Substitutions in a minibinder against bacterial dodecin

The binder covered a surface of the bacterial flavoprotein dodecin where a helix lies beside β-strands, presenting aliphatic and aromatic side chains among polar and charged ones. Structures and binding effects alike were computed rather than measured, and may be mistaken.

Target sequence: MSKSFEVIERVGISTESISEAIKSVLKEANEEKPVAWFEVVEQRGRLTSDGSVEFQVKIKIGRKL

Starting binder, 81 residues: SNKSLDELQDEFLELLKKVADPSLYEVFKDKKNLERFLRDNAEYLEDLKDFFREMFKNFGVSDKDFEKLFKIMKKYVKKLQ

Predicted structure:
């Protein structure tokens, strides 16, 4: 079987934490295809109208085709 | 311990080669890829342990061998900090 990988980019969002935003994106990606590596390329937050924080992460994901 | 970052990478790769699907080893044998992976995950390493366990399991790594690999990862990221 030939070896090839794709690199995709996903955005994760969580009102709980950066870690939860990362976990949810990676879990979903890994369920589709085995994830071999990932890179957190951006972390952002915004203050919502009710005063809570929304965490956003942009993640590059290397996964086996 | 006084192991360098490079020595910890070698330790990780030697074990990975023995315990994981070759396709995963082929990704990390390029030390630039391994360094990026470890640096990018340093901040959230413990929070992501269960994800890493499942990721490595998908590449044939037993839970026992994963614990050994994860210990090396922890040593590496501790040395970064």
């Amino acid at each position: 079987m030939s070896k090839s990988f794709e690199v995709i980019e996903r955005v994760g969002i969580s009102t709980e934490s950066i870690s939860e935003a990362i976990k949810s994106v990676l879990k979903e990606a890994n369920e589709e295809k085995p994830v071999a590596w990932f890179e957190v390329v951006e972390q952002r937050g915004r203050l919502t109208s009710d005063g809570s924080v929304e965490f956003q992460v942009k993640i590059k994901i290397g996964r086996k085709l | 311990s006084n192991k360098s970052l490079d020595e910890l990478q070698d330790e990780f790769l030697e074990l990975l080669k023995k315990v994981a699907d070759p396709s995963l080893y082929e990704v990390f044998k390029d030390k630039k890829n391994l360094e990026r992976f470890l640096r990018d995950n340093a901040e959230y390493l413990e929070d992501l342990k269960d994800f890493f366990r499942e990721m490595f399991k998908n590449f044939g790594v037993s839970d026992k061998d994963f614990e050994k690999l994860f210990k090396i990862m922890k040593k590496y990221v501790k040395k970064l900090q």

Binder helix 4 lay along the target helix and reached target Phe38. Helix 3 met target Phe38 and Glu39, and helix 2 touched target Phe5, Ala36, Trp37 and Lys64.

1. Once leucine in place of Val27 and asparagine in place of Asp40 were introduced, predicted binding became neither tighter nor weaker. Leu27 kept valine's contact with target Trp37 but lost Phe5, and binder Leu24 lost target Ala36. Asn40 rested against target Glu39 without aspartate's like charge, so a gain and a loss may have cancelled. Neither substitution was kept.

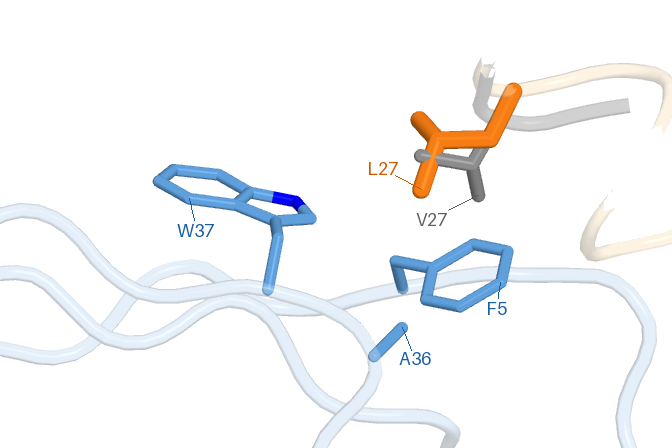
Leucine (orange) in place of Val27 (gray), with target Phe5, Ala36 and Trp37 (blue). Each close-up shows one of several predicted models, with close polar atoms joined by dashes; some don't hold up in repeat predictions, and the text doesn't count them.

2. Binding was evaluated for tryptophan in place of Phe51, which was predicted to hurt it. Phe51, in helix 4, had lain against target Leu26, Asn30, Val35 and Phe38. The variant could not be placed reliably on the target, perhaps because the larger ring did not fit between helix and strand, and it was dropped.

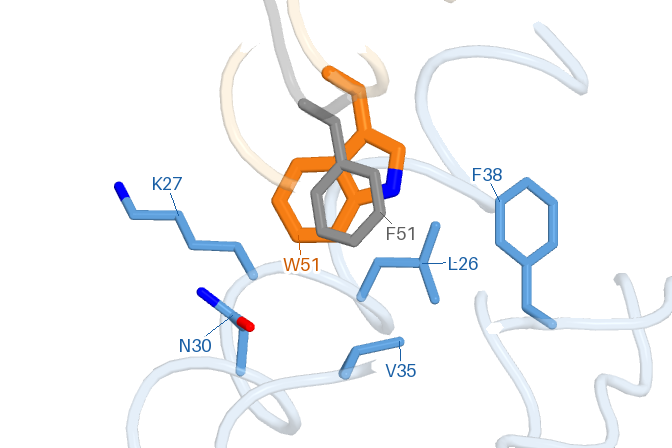
Tryptophan in place of Phe51, with target Leu26, Lys27, Asn30, Val35 and Phe38.

3. Valine in place of Arg36 was expected to leave the binder about as able to bind the target. The helix 3 arginine had only grazed target Glu39, and valine made no lasting contact, suggesting that the positive charge contributed little. Arg36 was retained.

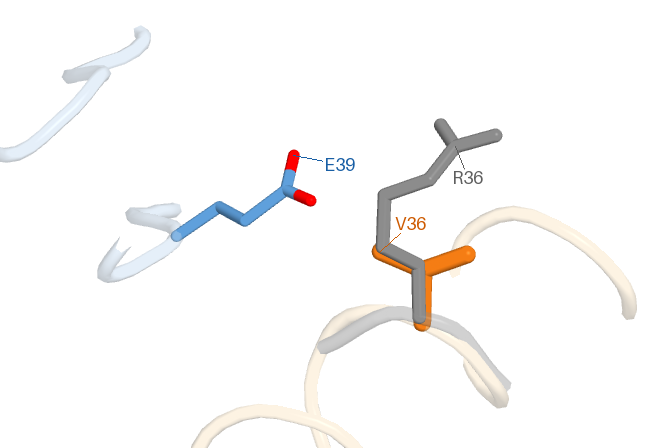
Valine in place of Arg36, with target Glu39.

4. Histidine in place of Leu48 with methionine in place of Phe51 merited a look, because the pair impaired predicted binding. Leu48 had nestled against target Ile22, Lys23 and Phe38, one helical turn from binder Phe51. A polar ring may suit that largely nonpolar site poorly, but the new arrangement was uncertain and the effects could not be separated. The pair was discarded.

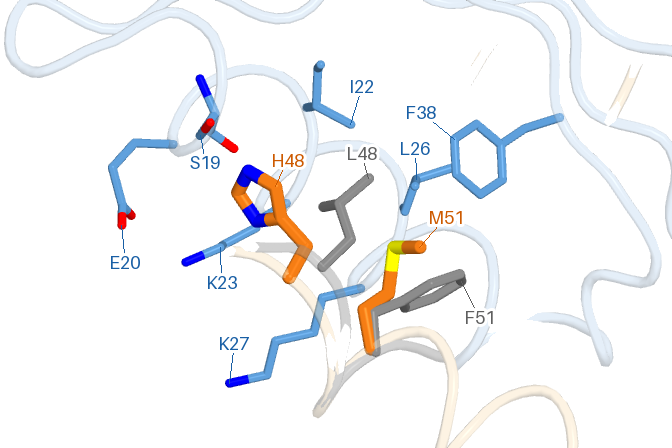
Histidine in place of Leu48 and methionine in place of Phe51, overlaid on the earlier pose, with target residues including Ile22, Lys23, Leu26 and Phe38.

5. With methionine in place of Phe28 and serine in place of Asp47, modelled binding fell. Phe28 had merely brushed target Ala36 and Trp37, whereas Asp47 had made a hydrogen bond to target Ser19 and a backbone hydrogen bond to target Lys23. Serine may be a poorer partner for Ser19, although no dependable structure showed this. Neither substitution was carried forward.

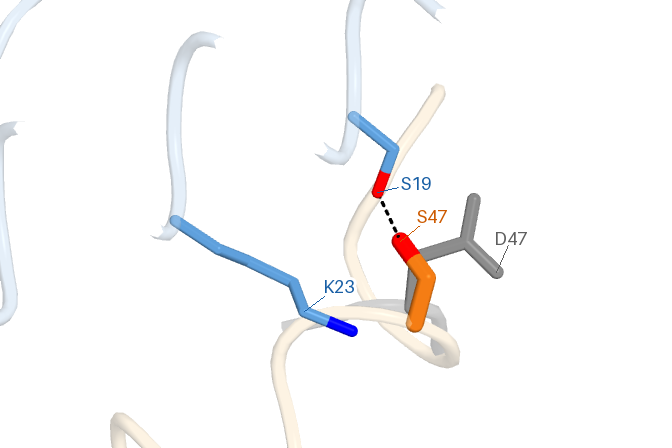
Serine in place of Asp47, with target Ser19 and Lys23.

6. Against the best design so far, the variant with methionine in place of Val27 and lysine in place of Glu43 lost on predicted affinity. Val27 had touched target Phe5 and Trp37, while Glu43, in a binder loop, had no stable target contact. The variant's placement was unresolved, and either the longer side chain or the charge reversal could have been responsible. It was set aside.

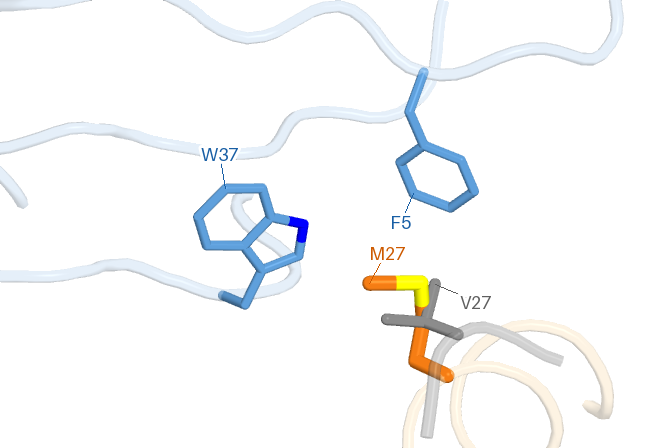
Methionine in place of Val27, with target Phe5 and Trp37.

7. Once phenylalanine in place of Tyr44 and serine in place of Asp47 were introduced, predicted binding became weaker. Tyr44 had covered target Ile18, Ser19 and Ile22 and hydrogen-bonded to Gln43. Removing its hydroxyl along with the Asp47 carboxylate may have loosened neighboring polar anchors, though the new contacts could not be established. Both original residues stayed.

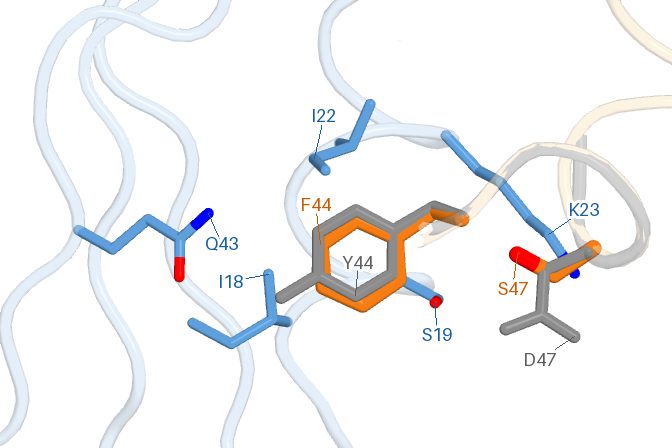
Phenylalanine in place of Tyr44 and serine in place of Asp47, overlaid on the earlier pose, with target Ile18, Ser19, Ile22, Lys23 and Gln43.

8. Binding was evaluated for asparagine in place of Asp47 with tryptophan in place of Met55, which together hurt it in the model. Asparagine removed the charge beside target Ser19, and tryptophan added rigid bulk where methionine had met target Val35 and Ala36. Either could have disturbed the fit. No clear binding arrangement emerged, and the variant was dropped.

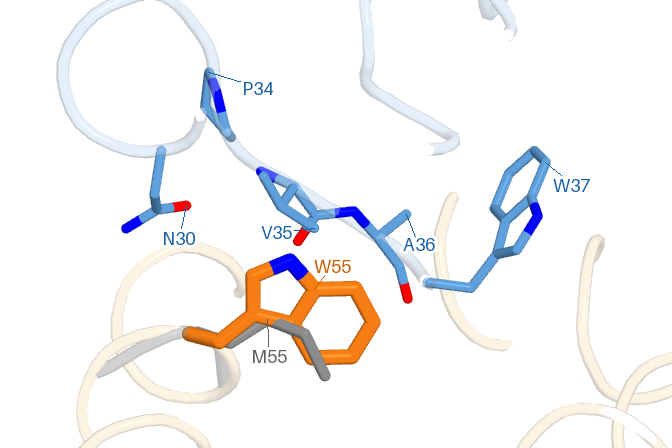
Tryptophan in place of Met55, overlaid on the earlier pose, with target Asn30, Pro34, Val35, Ala36 and Trp37.

9. Serine in place of Asp40 was expected to leave the binder far better able to bind the target. Aspartate had held a negative charge near target Glu39; serine settled against that residue, and binder Met55 gained contact with target Phe38. Relief of repulsion probably helped. Because neutral asparagine had brought no gain alongside Leu27, small size may also have mattered. This became the best design so far.

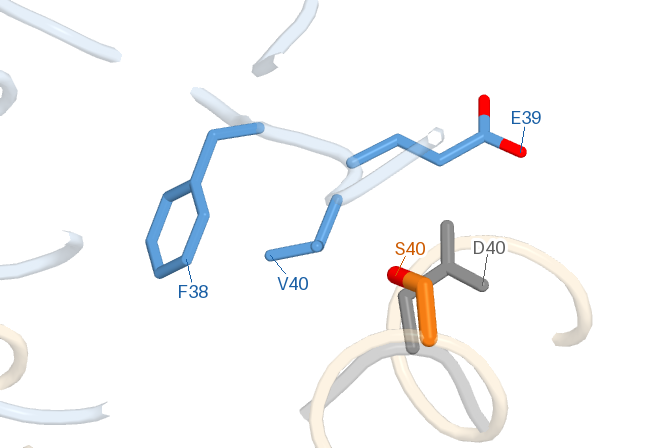
Serine in place of Asp40, with target Phe38, Glu39 and Val40.

10. Threonine in place of Leu48 deserved attention, because it greatly impaired predicted binding. Leucine had bridged target Ile22 and Lys23 on the helix and Phe38 on the strand. The shorter, more polar threonine probably could not fill that space, although its position was uncertain. Leu48 was retained.

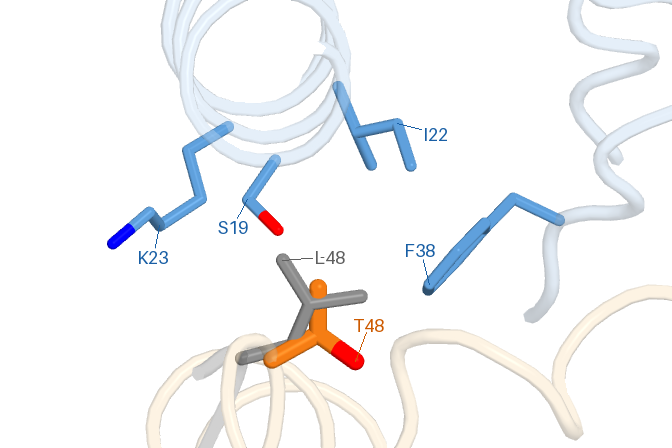
Threonine in place of Leu48, with target Ser19, Ile22, Lys23 and Phe38.

11. With isoleucine in place of Val27 and serine in place of Asp47, computed binding fell sharply. Isoleucine enlarged the side chain that had faced target Phe5 and Trp37, while serine shortened the hydrogen-bond partner of target Ser19. The complex could not be modelled with confidence, and the loss could not be assigned to either substitution. Neither was kept.

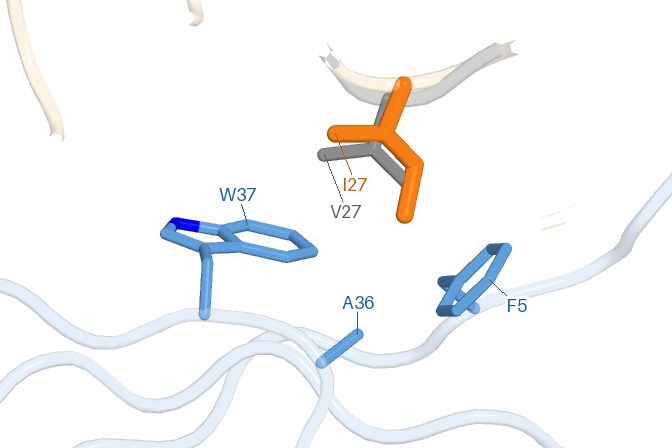
Isoleucine in place of Val27, with target Phe5, Ala36 and Trp37.

12. Against the best design so far, the variant with threonine in place of Asp47 lost heavily on predicted affinity. Aspartate had hydrogen-bonded to target Ser19 near the start of the target helix, where negative charge is often favorable. The variant gave no reliable structure, but this lone substitution suggested that a neutral, branched side chain could not replace the carboxylate. Asp47 stayed.

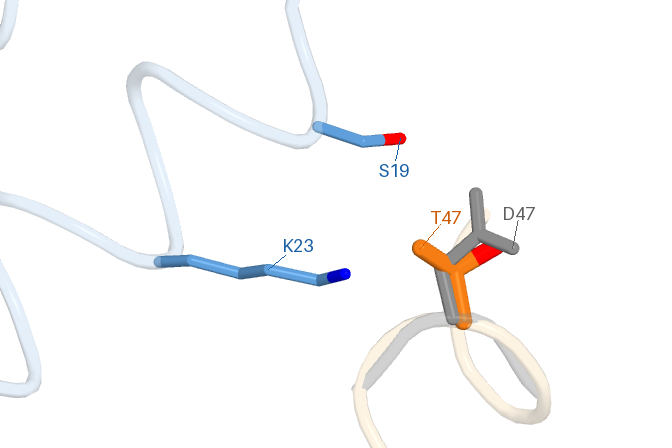
Threonine in place of Asp47, with target Ser19 and Lys23.

13. Once methionine in place of Asn41 and isoleucine in place of Phe51 were introduced, predicted binding became tighter. Met41 touched target Phe38 as asparagine had, plausibly as a better, nonpolar partner for the ring. Ile51 kept target Leu26 and gained Lys27, giving up Asn30, Val35 and Phe38. Binder Ser40 gained a hydrogen bond to the target Val40 backbone, and binder Ser23 met target Lys64. Binder Tyr44 lost target Ser19, and binder Met55 lost target Ala36 and Phe38. Neither substitution could be credited alone, and both were carried forward.

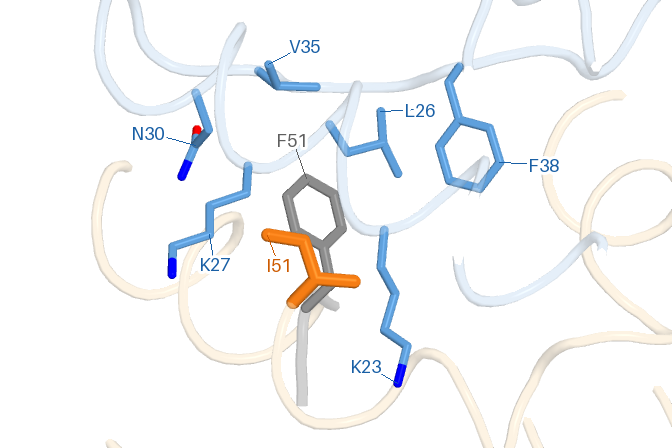
Isoleucine in place of Phe51, with target Lys23, Leu26, Lys27, Asn30, Val35 and Phe38.

14. Binding was evaluated for tyrosine in place of Leu48, which was predicted to hurt it severely. No trustworthy placement was found, but the space among target Ile22, Lys23 and Phe38 was probably ill suited to a large ring bearing a hydroxyl. Together with the threonine result, this suggested a close fit to leucine, which was retained.

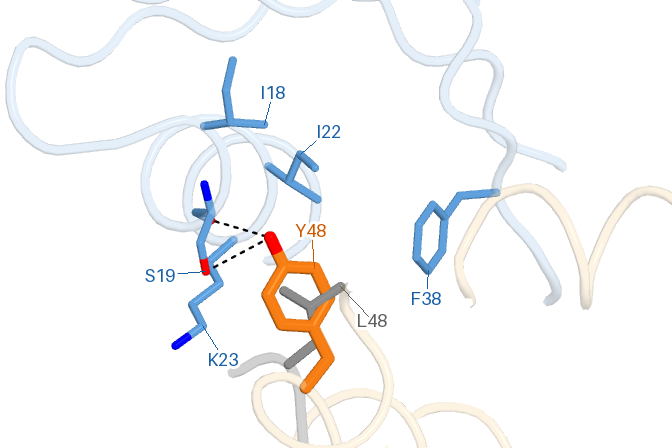
Tyrosine in place of Leu48, with target Ile18, Ser19, Ile22, Lys23 and Phe38.

15. Tryptophan in place of Phe37 was expected to leave the binder less able to bind the target. The new ring still touched target Trp37 but traded packing against Phe38 for a hydrogen bond to its backbone. Binder Tyr44 gained target Val40, and binder Met55 gained target Trp37 and Phe38. However, binder Ser40 lost its hydrogen bond to target Val40, and binder Ser23 and Phe59 lost packing against target Lys64 and Val35, respectively. The losses apparently outweighed the gains, and Phe37 stayed.

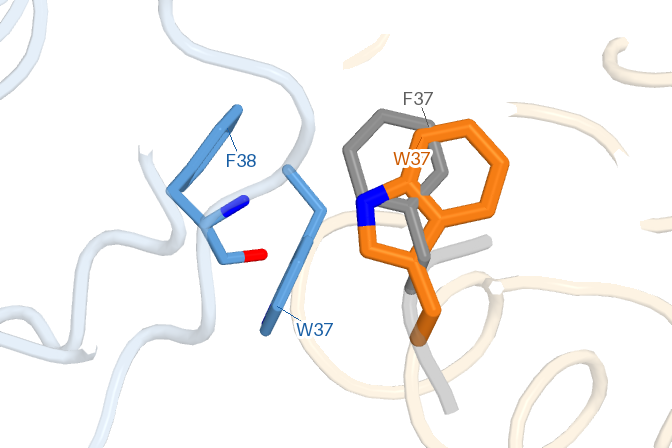
Tryptophan in place of binder Phe37, with target Trp37 and Phe38.

16. Leucine in place of Phe52 merited a look, because it improved predicted binding. Both side chains lay against target Phe38, but the smaller leucine may have let its neighbors settle closer. Binder Ser40, Tyr44 and Met55 gained packing against target Val40, Gln43 and Phe38, respectively, while binder Ser23 lost its packing against target Lys64. Leu52 was carried forward.

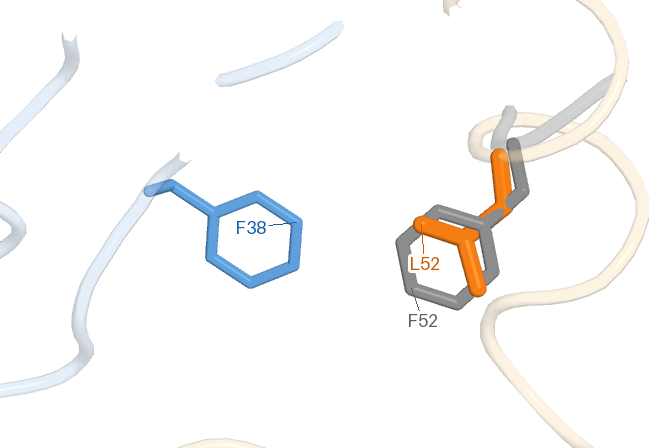
Leucine in place of Phe52, with target Phe38.

17. With valine in place of Ser23, modelled binding stayed about level. Valine preserved the helix 2 contact with target Phe5 but lacked serine's hydrogen bond to Lys64, suggesting that this bond contributed little. Ser23 was retained.

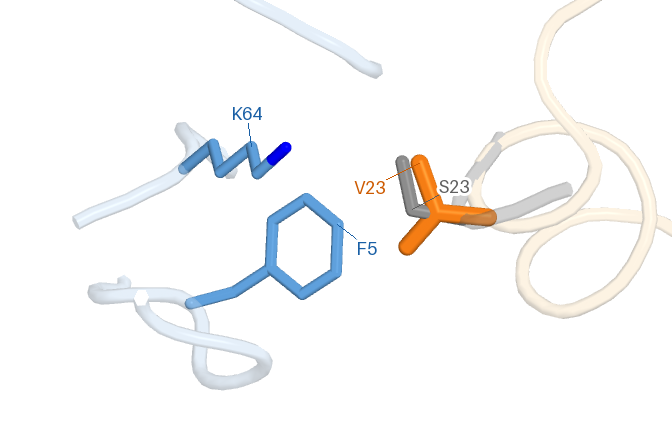
Valine in place of Ser23, with target Phe5 and Lys64.

18. Against the best design so far, the variant with aspartate in place of Ser23 and phenylalanine in place of Met41 roughly tied on predicted affinity. Asp23 formed a salt bridge with target Lys64 but left Phe5, while Phe41 met target Phe38 as methionine had. The cost of shedding water may have offset the salt bridge, or the substitutions may have balanced each other. Neither was kept.

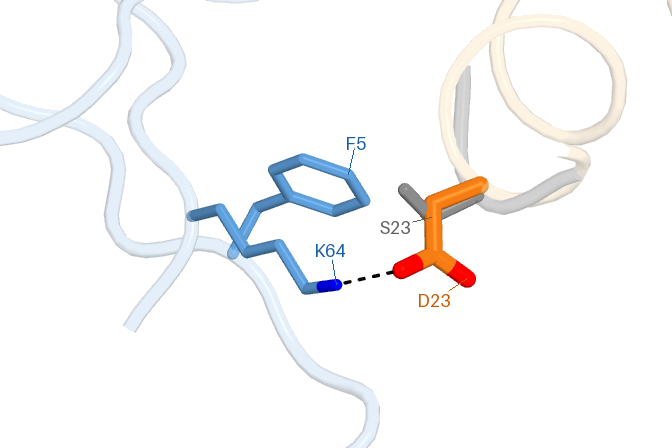
Aspartate in place of Ser23, with target Phe5 and Lys64.

The best design overall was variant 16, carrying Ser40, Met41, Ile51 and Leu52. It was predicted to bind far better than the starting design, and its interface was modelled with confidence.

Final binder: SNKSLDELQDEFLELLKKVADPSLYEVFKDKKNLERFLRSMAEYLEDLKDILREMFKNFGVSDKDFEKLFKIMKKYVKKLQ

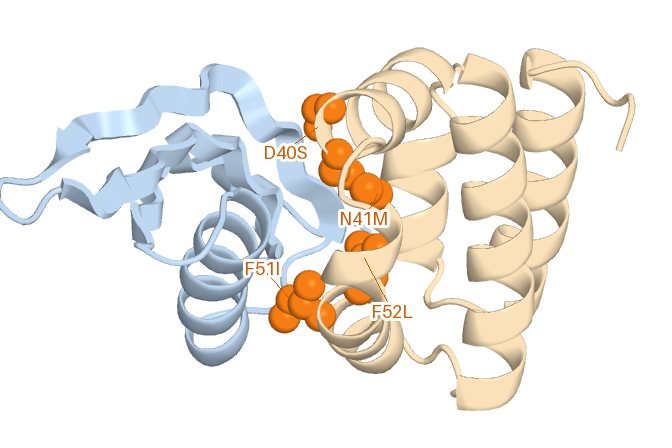
The final complex, with the target pale blue, the binder pale orange and side chains that differ from the start as orange spheres.

The predictions favored a nonpolar cluster around target Phe38, formed by binder Phe37, Met41, Leu48, Leu52 and Met55. Binder Ile51 extended it along the target helix, while binder Val27 and Phe59 covered adjoining nonpolar surface. The preferred polar contacts were binder Asp47 with target Ser19, binder Tyr44 with target Gln43, and a small, neutral serine at binder position 40 beside target Glu39 and Val40. Binder positions 23 and 36 tolerated the changes tried.

The predictions argued against a negative charge facing target Glu39, polar or bulky replacements for binder Leu48, loss of the Asp47 carboxylate, and tryptophan at binder positions 37 or 51. In the middle of helix 4, they favored medium-sized aliphatic side chains over larger rings.